The binder covers a patch of short strands and loops on the cysteine-rich CPCC domain-containing protein from Planococcus. Acidic side chains lie there beside tyrosine and isoleucine, with the target's C-terminal tail nearby.

Target sequence: MMREICPCCAYPTLEKRSYDEICILCDWEDGSYNELDPEKIDGGPNGDYSLAEARRNFEAHLTMYRKKTKDITPAVIEKKRMLMEAYESLNINNEETETIKWDKIVKLEQSLNLQG

The starting design, a helical minibinder of 76 residues: MSEEERRRIERARAMAEEAIRRYPDDPMVVKHARSVLRAVERGEVDRHQLENMARYVSRASGIPEEELVRRLLGGQ

The two are predicted to dock like this:
Amino acid sequence: MMREICPCCAYPTLEKRSYDEICILCDWEDGSYNELDPEKIDGGPNGDYSLAEARRNFEAHLTMYRKKTKDITPAVIEKKRMLMEAYESLNINNEETETIKWDKIVKLEQSLNLQG
Amino acid sequence: MSEEERRRIERARAMAEEAIRRYPDDPMVVKHARSVLRAVERGEVDRHQLENMARYVSRASGIPEEELVRRLLGGQ
Repeated sequence: MMREICPCCAYPTLEKRSYDEICILCDWEDGSYNELDPEKIDGGPNGDYSLAEARRNFEAHLTMYRKKTKDITPAVIEKKRMLMEAYESLNINNEETETIKWDKIVKLEQSLNLQG
Repeated sequence: MSEEERRRIERARAMAEEAIRRYPDDPMVVKHARSVLRAVERGEVDRHQLENMARYVSRASGIPEEELVRRLLGGQ
């Protein structure tokens, strides 16, 4: 499975860069935003969020959104942290094969609750 | 706005609303359909957004992706 890195959360959540895919972890919509200007608000699908702010919000509370705009539940936070750990396991040279690691990742992605 | 563009927007809204109704527990369907609905509210829907929604709806429904794209872009 080919995956690309989300520019907001830095995890391999996307199938294709710059194709308006929405990251399952942080909700950043990856369109034609200029990553070299991370403080710009360009009026695109991410509204009044700059990439720099989205990154800070994800680091702080696991979503690109300001906490008052979208508050995620403790259950969702736990699922996101498990998924993040599963992605991070791809960088560890251990006895698990890439296939095993990706199977765990896909199952965790499927278990993440739908939130608007 | 052209009449064809208006019809495309109407089809995009219809498919997005139906997708959320049918597949409320599929995270990628719902997120992409909602992105289309927000774009519809702005009056501008990007082709990539429509294709992404169609891909996830296709995976959930079993309908071929090319058929869903055709419906969105005015094939029928």

Binder helix 2 lies against target residues E21, I22, I24, D27 and E29 and reaches L114 in the tail, while helix 3 faces the target's E15, Y19, D20 and E21. Every structure here, and every gain, loss or tie, is computed rather than measured. Each variant is built from, and compared with, the best design so far, called the template.

## M28K/H48T

Following M28K/H48T, how does the binder compare with the template? It is predicted to bind worse.

In the template, binder M28 rests against target I24, and binder H48 against target Y19 and D20. The variant cannot be placed reliably, so its contacts are unknown. A charge beside the nonpolar isoleucine may be costly, but the effects of the two replacements cannot be separated.

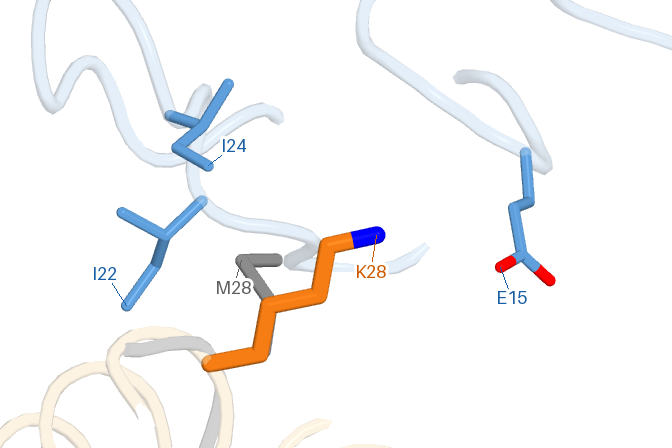
M28K laid onto the template's pose near target E15, I22 and I24, with the old side chain gray, the new one orange and target residues blue. Dashes in these pictures mark polar contacts in a single prediction; the text goes by what most predictions agree on, which may be fewer bonds.

## H48R

What is H48R likely to do to binding? It is predicted to enhance it.

Like histidine, arginine at this helix 3 position lies against target Y19 and D20, but it adds a salt bridge to D20. Its longer reach and dependable positive charge probably suit that carboxylate. The binder also shifts, bringing its K31 against target I24. H48R joins the template.

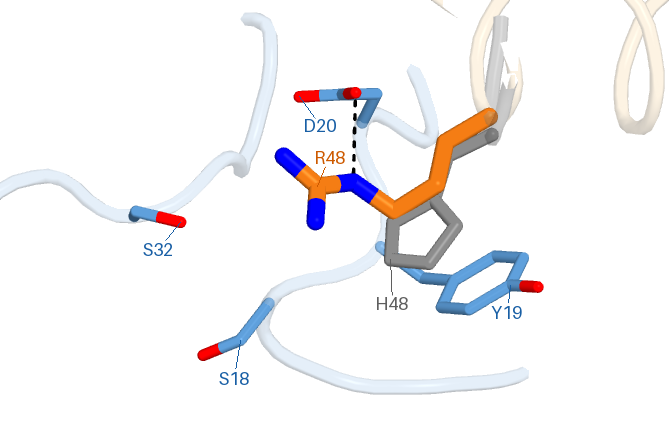
H48R beside target S18, Y19, D20 and S32.

## D25K/P27L

Good or bad for binding: D25K/P27L? Very good, according to the prediction.

Binder D25, in the loop before helix 2, only grazes target Q110, while binder P27 in that helix touches target I24 and L112. After the replacements the pose shifts. K25 makes a backbone-to-backbone hydrogen bond with target Q115 and rests on G116. L27 lies against target N113 and Q115, with backbone hydrogen bonding to N113. Binder D26 and M28 also gain hydrogen bonds to that asparagine.

Replacing proline frees a backbone NH, which may help the segment pair with the target's tail, though neither replacement is tested alone. Both are carried forward alongside H48R.

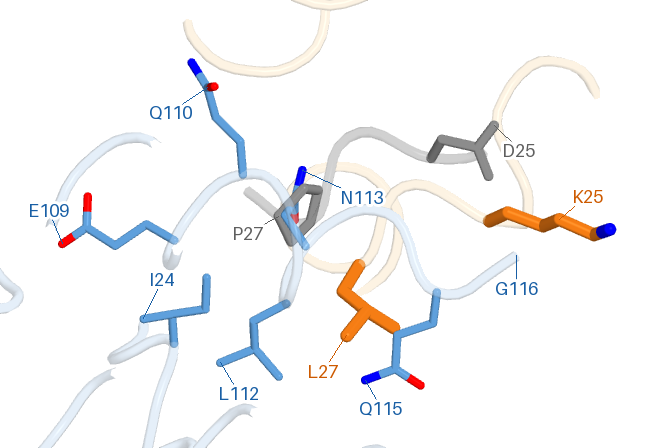
D25K/P27L with target I24, Q110, L112, N113, Q115 and G116.

## K25P/R48K

How does binding compare with the template after K25P/R48K? It is predicted to be far weaker.

The binder sits differently. P25 loses the hold that lysine has on target Q115 and G116, and K48 pairs with target E15 instead of D20. Proline may constrain the loop badly, and lysine lacks arginine's broad, flat tip, so either could contribute.

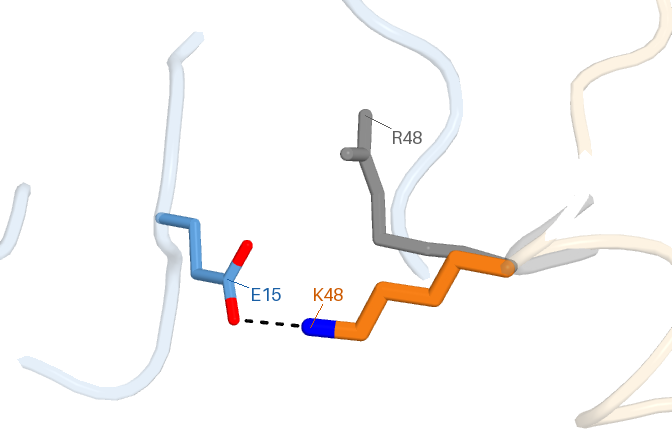
R48K near target E15, with the old binder laid onto the new pose.

## Q49R

What is the likely effect of Q49R? Little or none, as predicted binding stays about the same.

Binder Q49 in helix 3 touches target D20 and hydrogen-bonds to E29. Arginine forms salt bridges with both, and binder R38 also pairs with E29, but binder R48 loses its packing against D20. Neighbouring arginines may be competing for the same acids. The template keeps Q49.

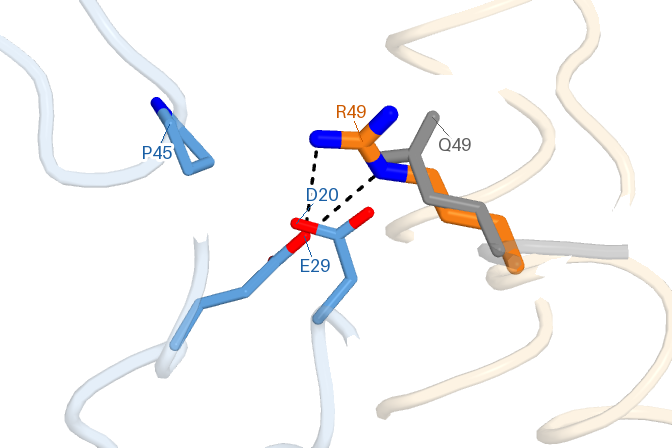
Q49R with target D20, E29 and P45.

## E51I

Is E51I good or bad for binding? It is predicted to be very bad.

Binder E51 in helix 3 hydrogen-bonds to target Y19. An isoleucine side chain cannot do that, and it finds no lasting partner. The pose shifts and binder K25 and D26 lose their bonds to the tail, suggesting that the glutamate helps position the whole binder.

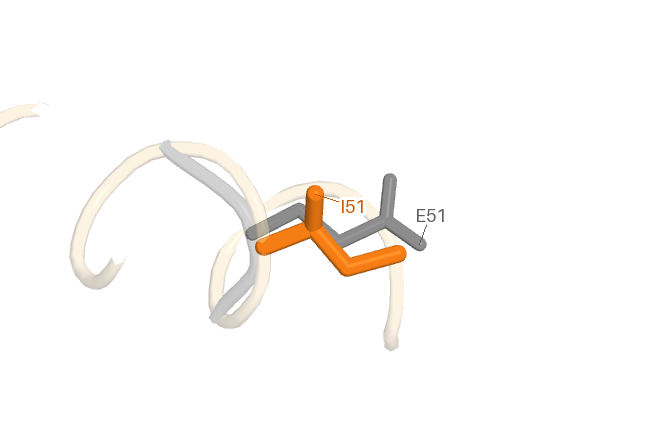
E51I, with the old binder laid onto the new pose and no target residue near enough to draw.

## K25A/M28S

With K25A/M28S, how does the binder measure up to the template? Its modelled binding is much worse.

In a different pose, A25 bonds through its backbone to target Q110 rather than Q115. S28 loses methionine's contacts with target I24 and N113. Serine is probably too short to span that gap, although the alanine may share the blame.

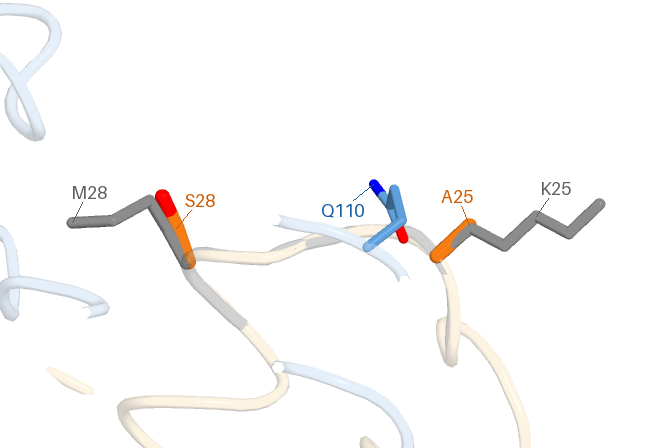
K25A/M28S near target Q110, with the old binder laid onto the new pose.

## M28K/H32L

What should we expect M28K/H32L to do to binding? Most likely diminish it greatly.

In helix 2 of the template, M28 touches target I24 and N113, while H32 lies on target I22 and hydrogen-bonds to its backbone. No dependable pose emerges for the variant. Adding charge at one position and removing a hydrogen-bonding ring at the other are both plausible causes.

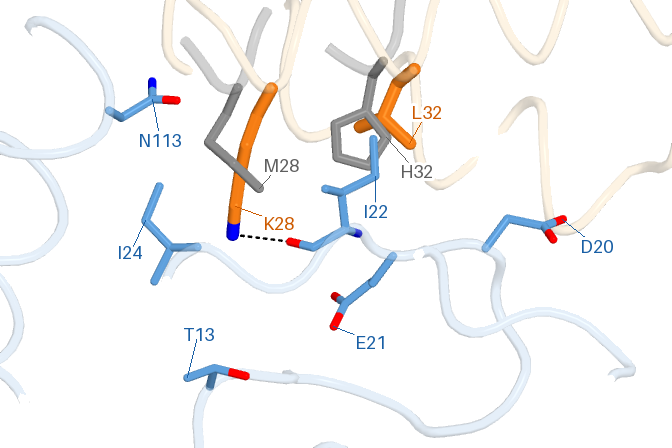
M28K/H32L with target D20, E21, I22, I24 and N113.

## S35G

Does S35G help or hurt binding? In the prediction, it hurts badly.

Binder S35 in helix 2 hydrogen-bonds to target E29, whereas glycine makes no stable contact. The backbone bond between binder K25 and target Q115 also disappears. The missing hydroxyl probably matters, and glycine may loosen the helix as well.

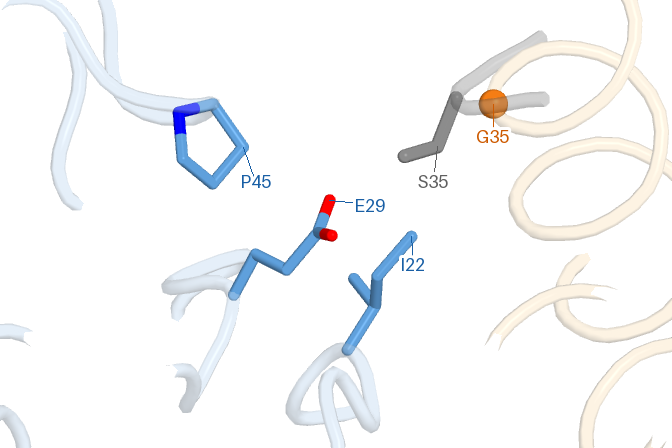
S35G near target I22, E29 and P45.

## M28T

Following M28T, how does binding compare with the template? It is computed to be far weaker.

Threonine keeps none of methionine's contacts with target I24 and N113. The binder shifts, and its K25 leaves target Q115 and G116 for Q110. Together with the serine and lysine variants, this suggests that position 28 needs both length and a nonpolar side chain.

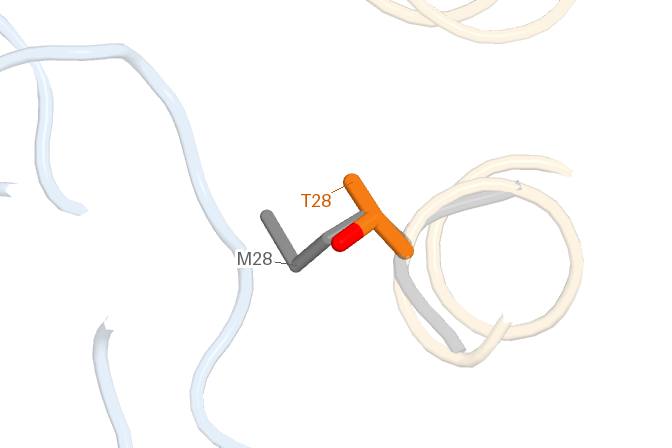
M28T, with the old binder laid onto the new pose and no target residue within drawing range.

## R48Y

What is R48Y likely to do to binding? It is expected to reduce it sharply.

Tyrosine gives up arginine's salt bridge to target D20 and its packing on Y19 and D20. Binder E51 also loses its bond to target Y19, as does binder K25 with target Q115. A large ring seems no substitute for a long, charged side chain here.

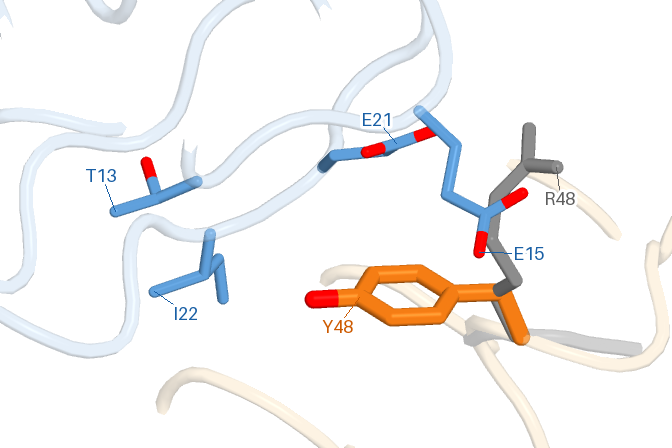
R48Y near target T13, E15, E21 and I22, with the old binder laid onto the new pose.

## N52H

Good or bad for binding: N52H? Very bad, by the prediction.

Binder N52 in helix 3 hydrogen-bonds to the backbone of target Y19 and D20. Such bonds demand precise geometry, which a bulkier ring may not match. The variant's placement is too uncertain to confirm this.

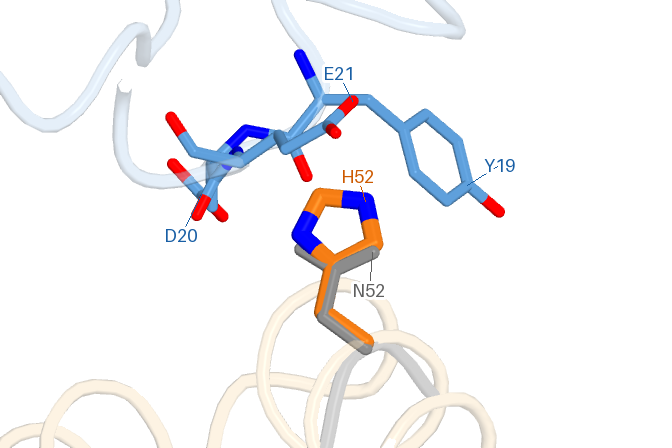
N52H laid onto the template's pose beside target Y19, D20 and E21.

## R59D

How does the binder fare against the template after R59D? It is predicted to bind worse.

Binder R59 in helix 3 forms a salt bridge with target E15. Aspartate holds no contact, and the binder adopts another pose, plausibly because attraction has turned into repulsion.

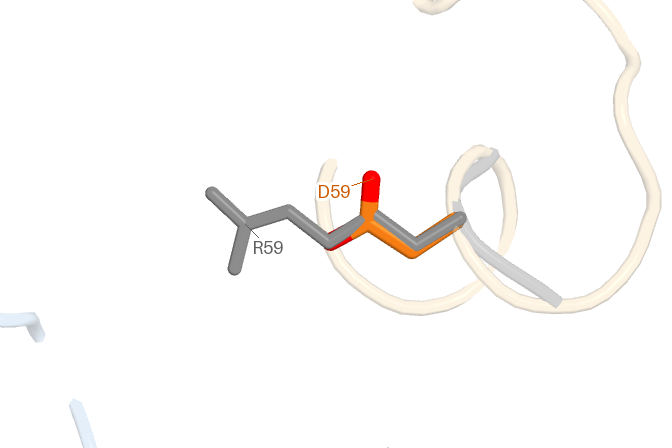
R59D, with the old binder laid onto the new pose and no target residue close enough to show.

## D26A/R55Q

What is the likely effect of D26A/R55Q? A large drop in predicted binding.

Binder D26 in the loop hydrogen-bonds to target N113 and touches L114, while binder R55 in helix 3 pairs with target E15. Neither new residue keeps a contact, and binder K25 and L27 slip off target Q115 as the pose shifts. Separate parts of the interface change together, so their shares of the loss are unknown.

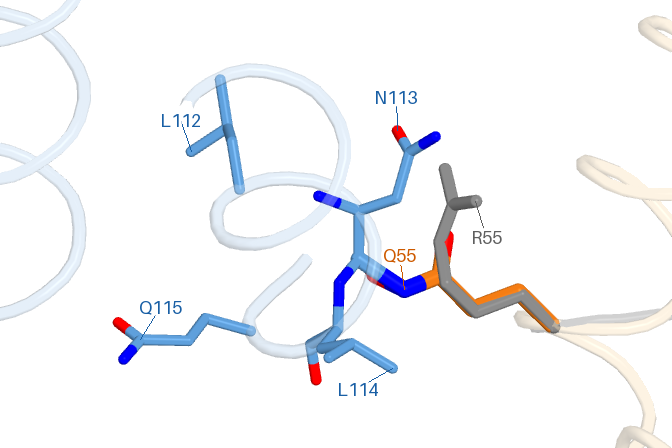
R55Q, with the old binder laid onto the new pose and target L112, N113, L114 and Q115 drawn.

## R55D

Is R55D good or bad for binding? The prediction is strongly unfavorable.

The replacement removes the arginine that pairs with target E15, and the variant has no trustworthy pose. An aspartate facing the target's acidic E15 and E21 would probably be repelled.

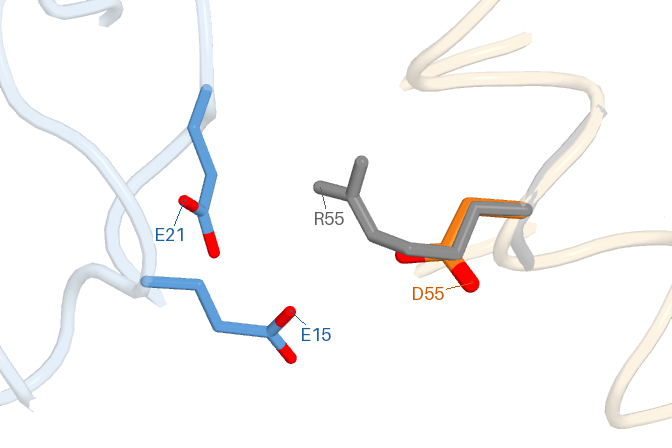
R55D laid onto the template's pose near target E15 and E21.

## H32L

With H32L alone, how does the binder compare with the template? It is predicted to bind far worse.

Even with binder M28 intact, the variant cannot be placed with confidence. Leucine could in principle lie against target I22, but its side chain cannot hydrogen-bond to that residue's backbone. Histidine's polar ring therefore seems important.

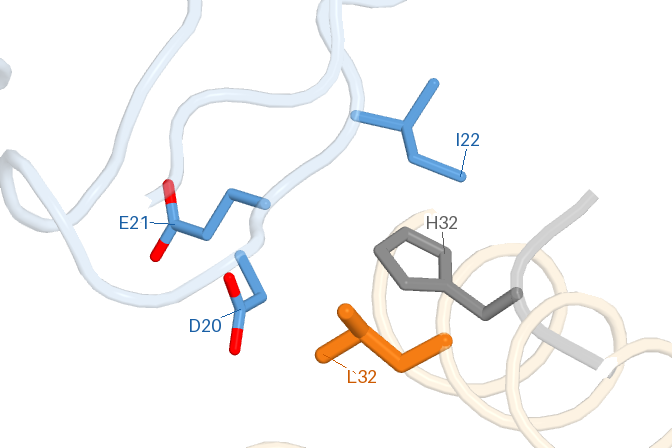
H32L beside target D20, E21 and I22.

## What the predictions favor

The best design overall carries D25K/P27L/H48R. Its interface is modelled with confidence, and it is predicted to bind far better than the start.

Its sequence: MSEEERRRIERARAMAEEAIRRYPKDLMVVKHARSVLRAVERGEVDRRQLENMARYVSRASGIPEEELVRRLLGGQ

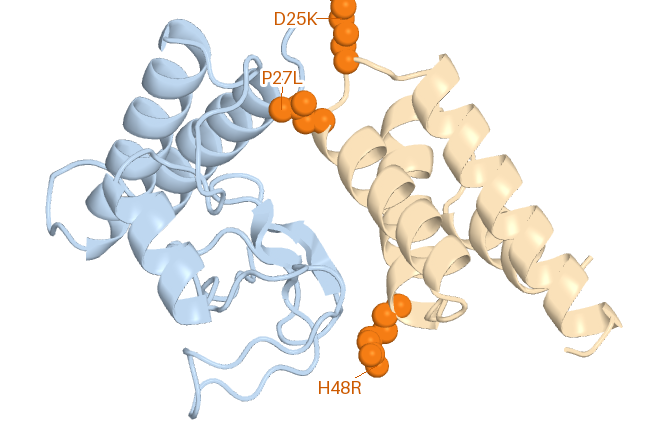
The whole final complex, with the target pale blue, the binder pale orange and the side chains that differ from the start as orange spheres.

The predictions favor a binder that holds both the target's acidic patch and its tail. At the tail, they prefer binder K25, D26 and L27 as a group, with much of the hydrogen bonding made by backbone. A long, nonpolar M28 links target I24 and N113.

On the acidic patch, they favor arginine at binder position 48 for target D20, and at 55 and 59 for target E15. They also favor keeping the binder's well-placed hydrogen-bonding groups: H32 and N52 for the target's backbone, S35 for its E29, and E51 for its Y19.

They argue against swapping those polar groups for nonpolar or bulkier ones, putting glycine at 35, shortening residue 28, placing tyrosine at 48, or pointing acids at target E15. Extra positive charge is not automatically a gain, since arginine at binder position 49 adds salt bridges without improving predicted binding.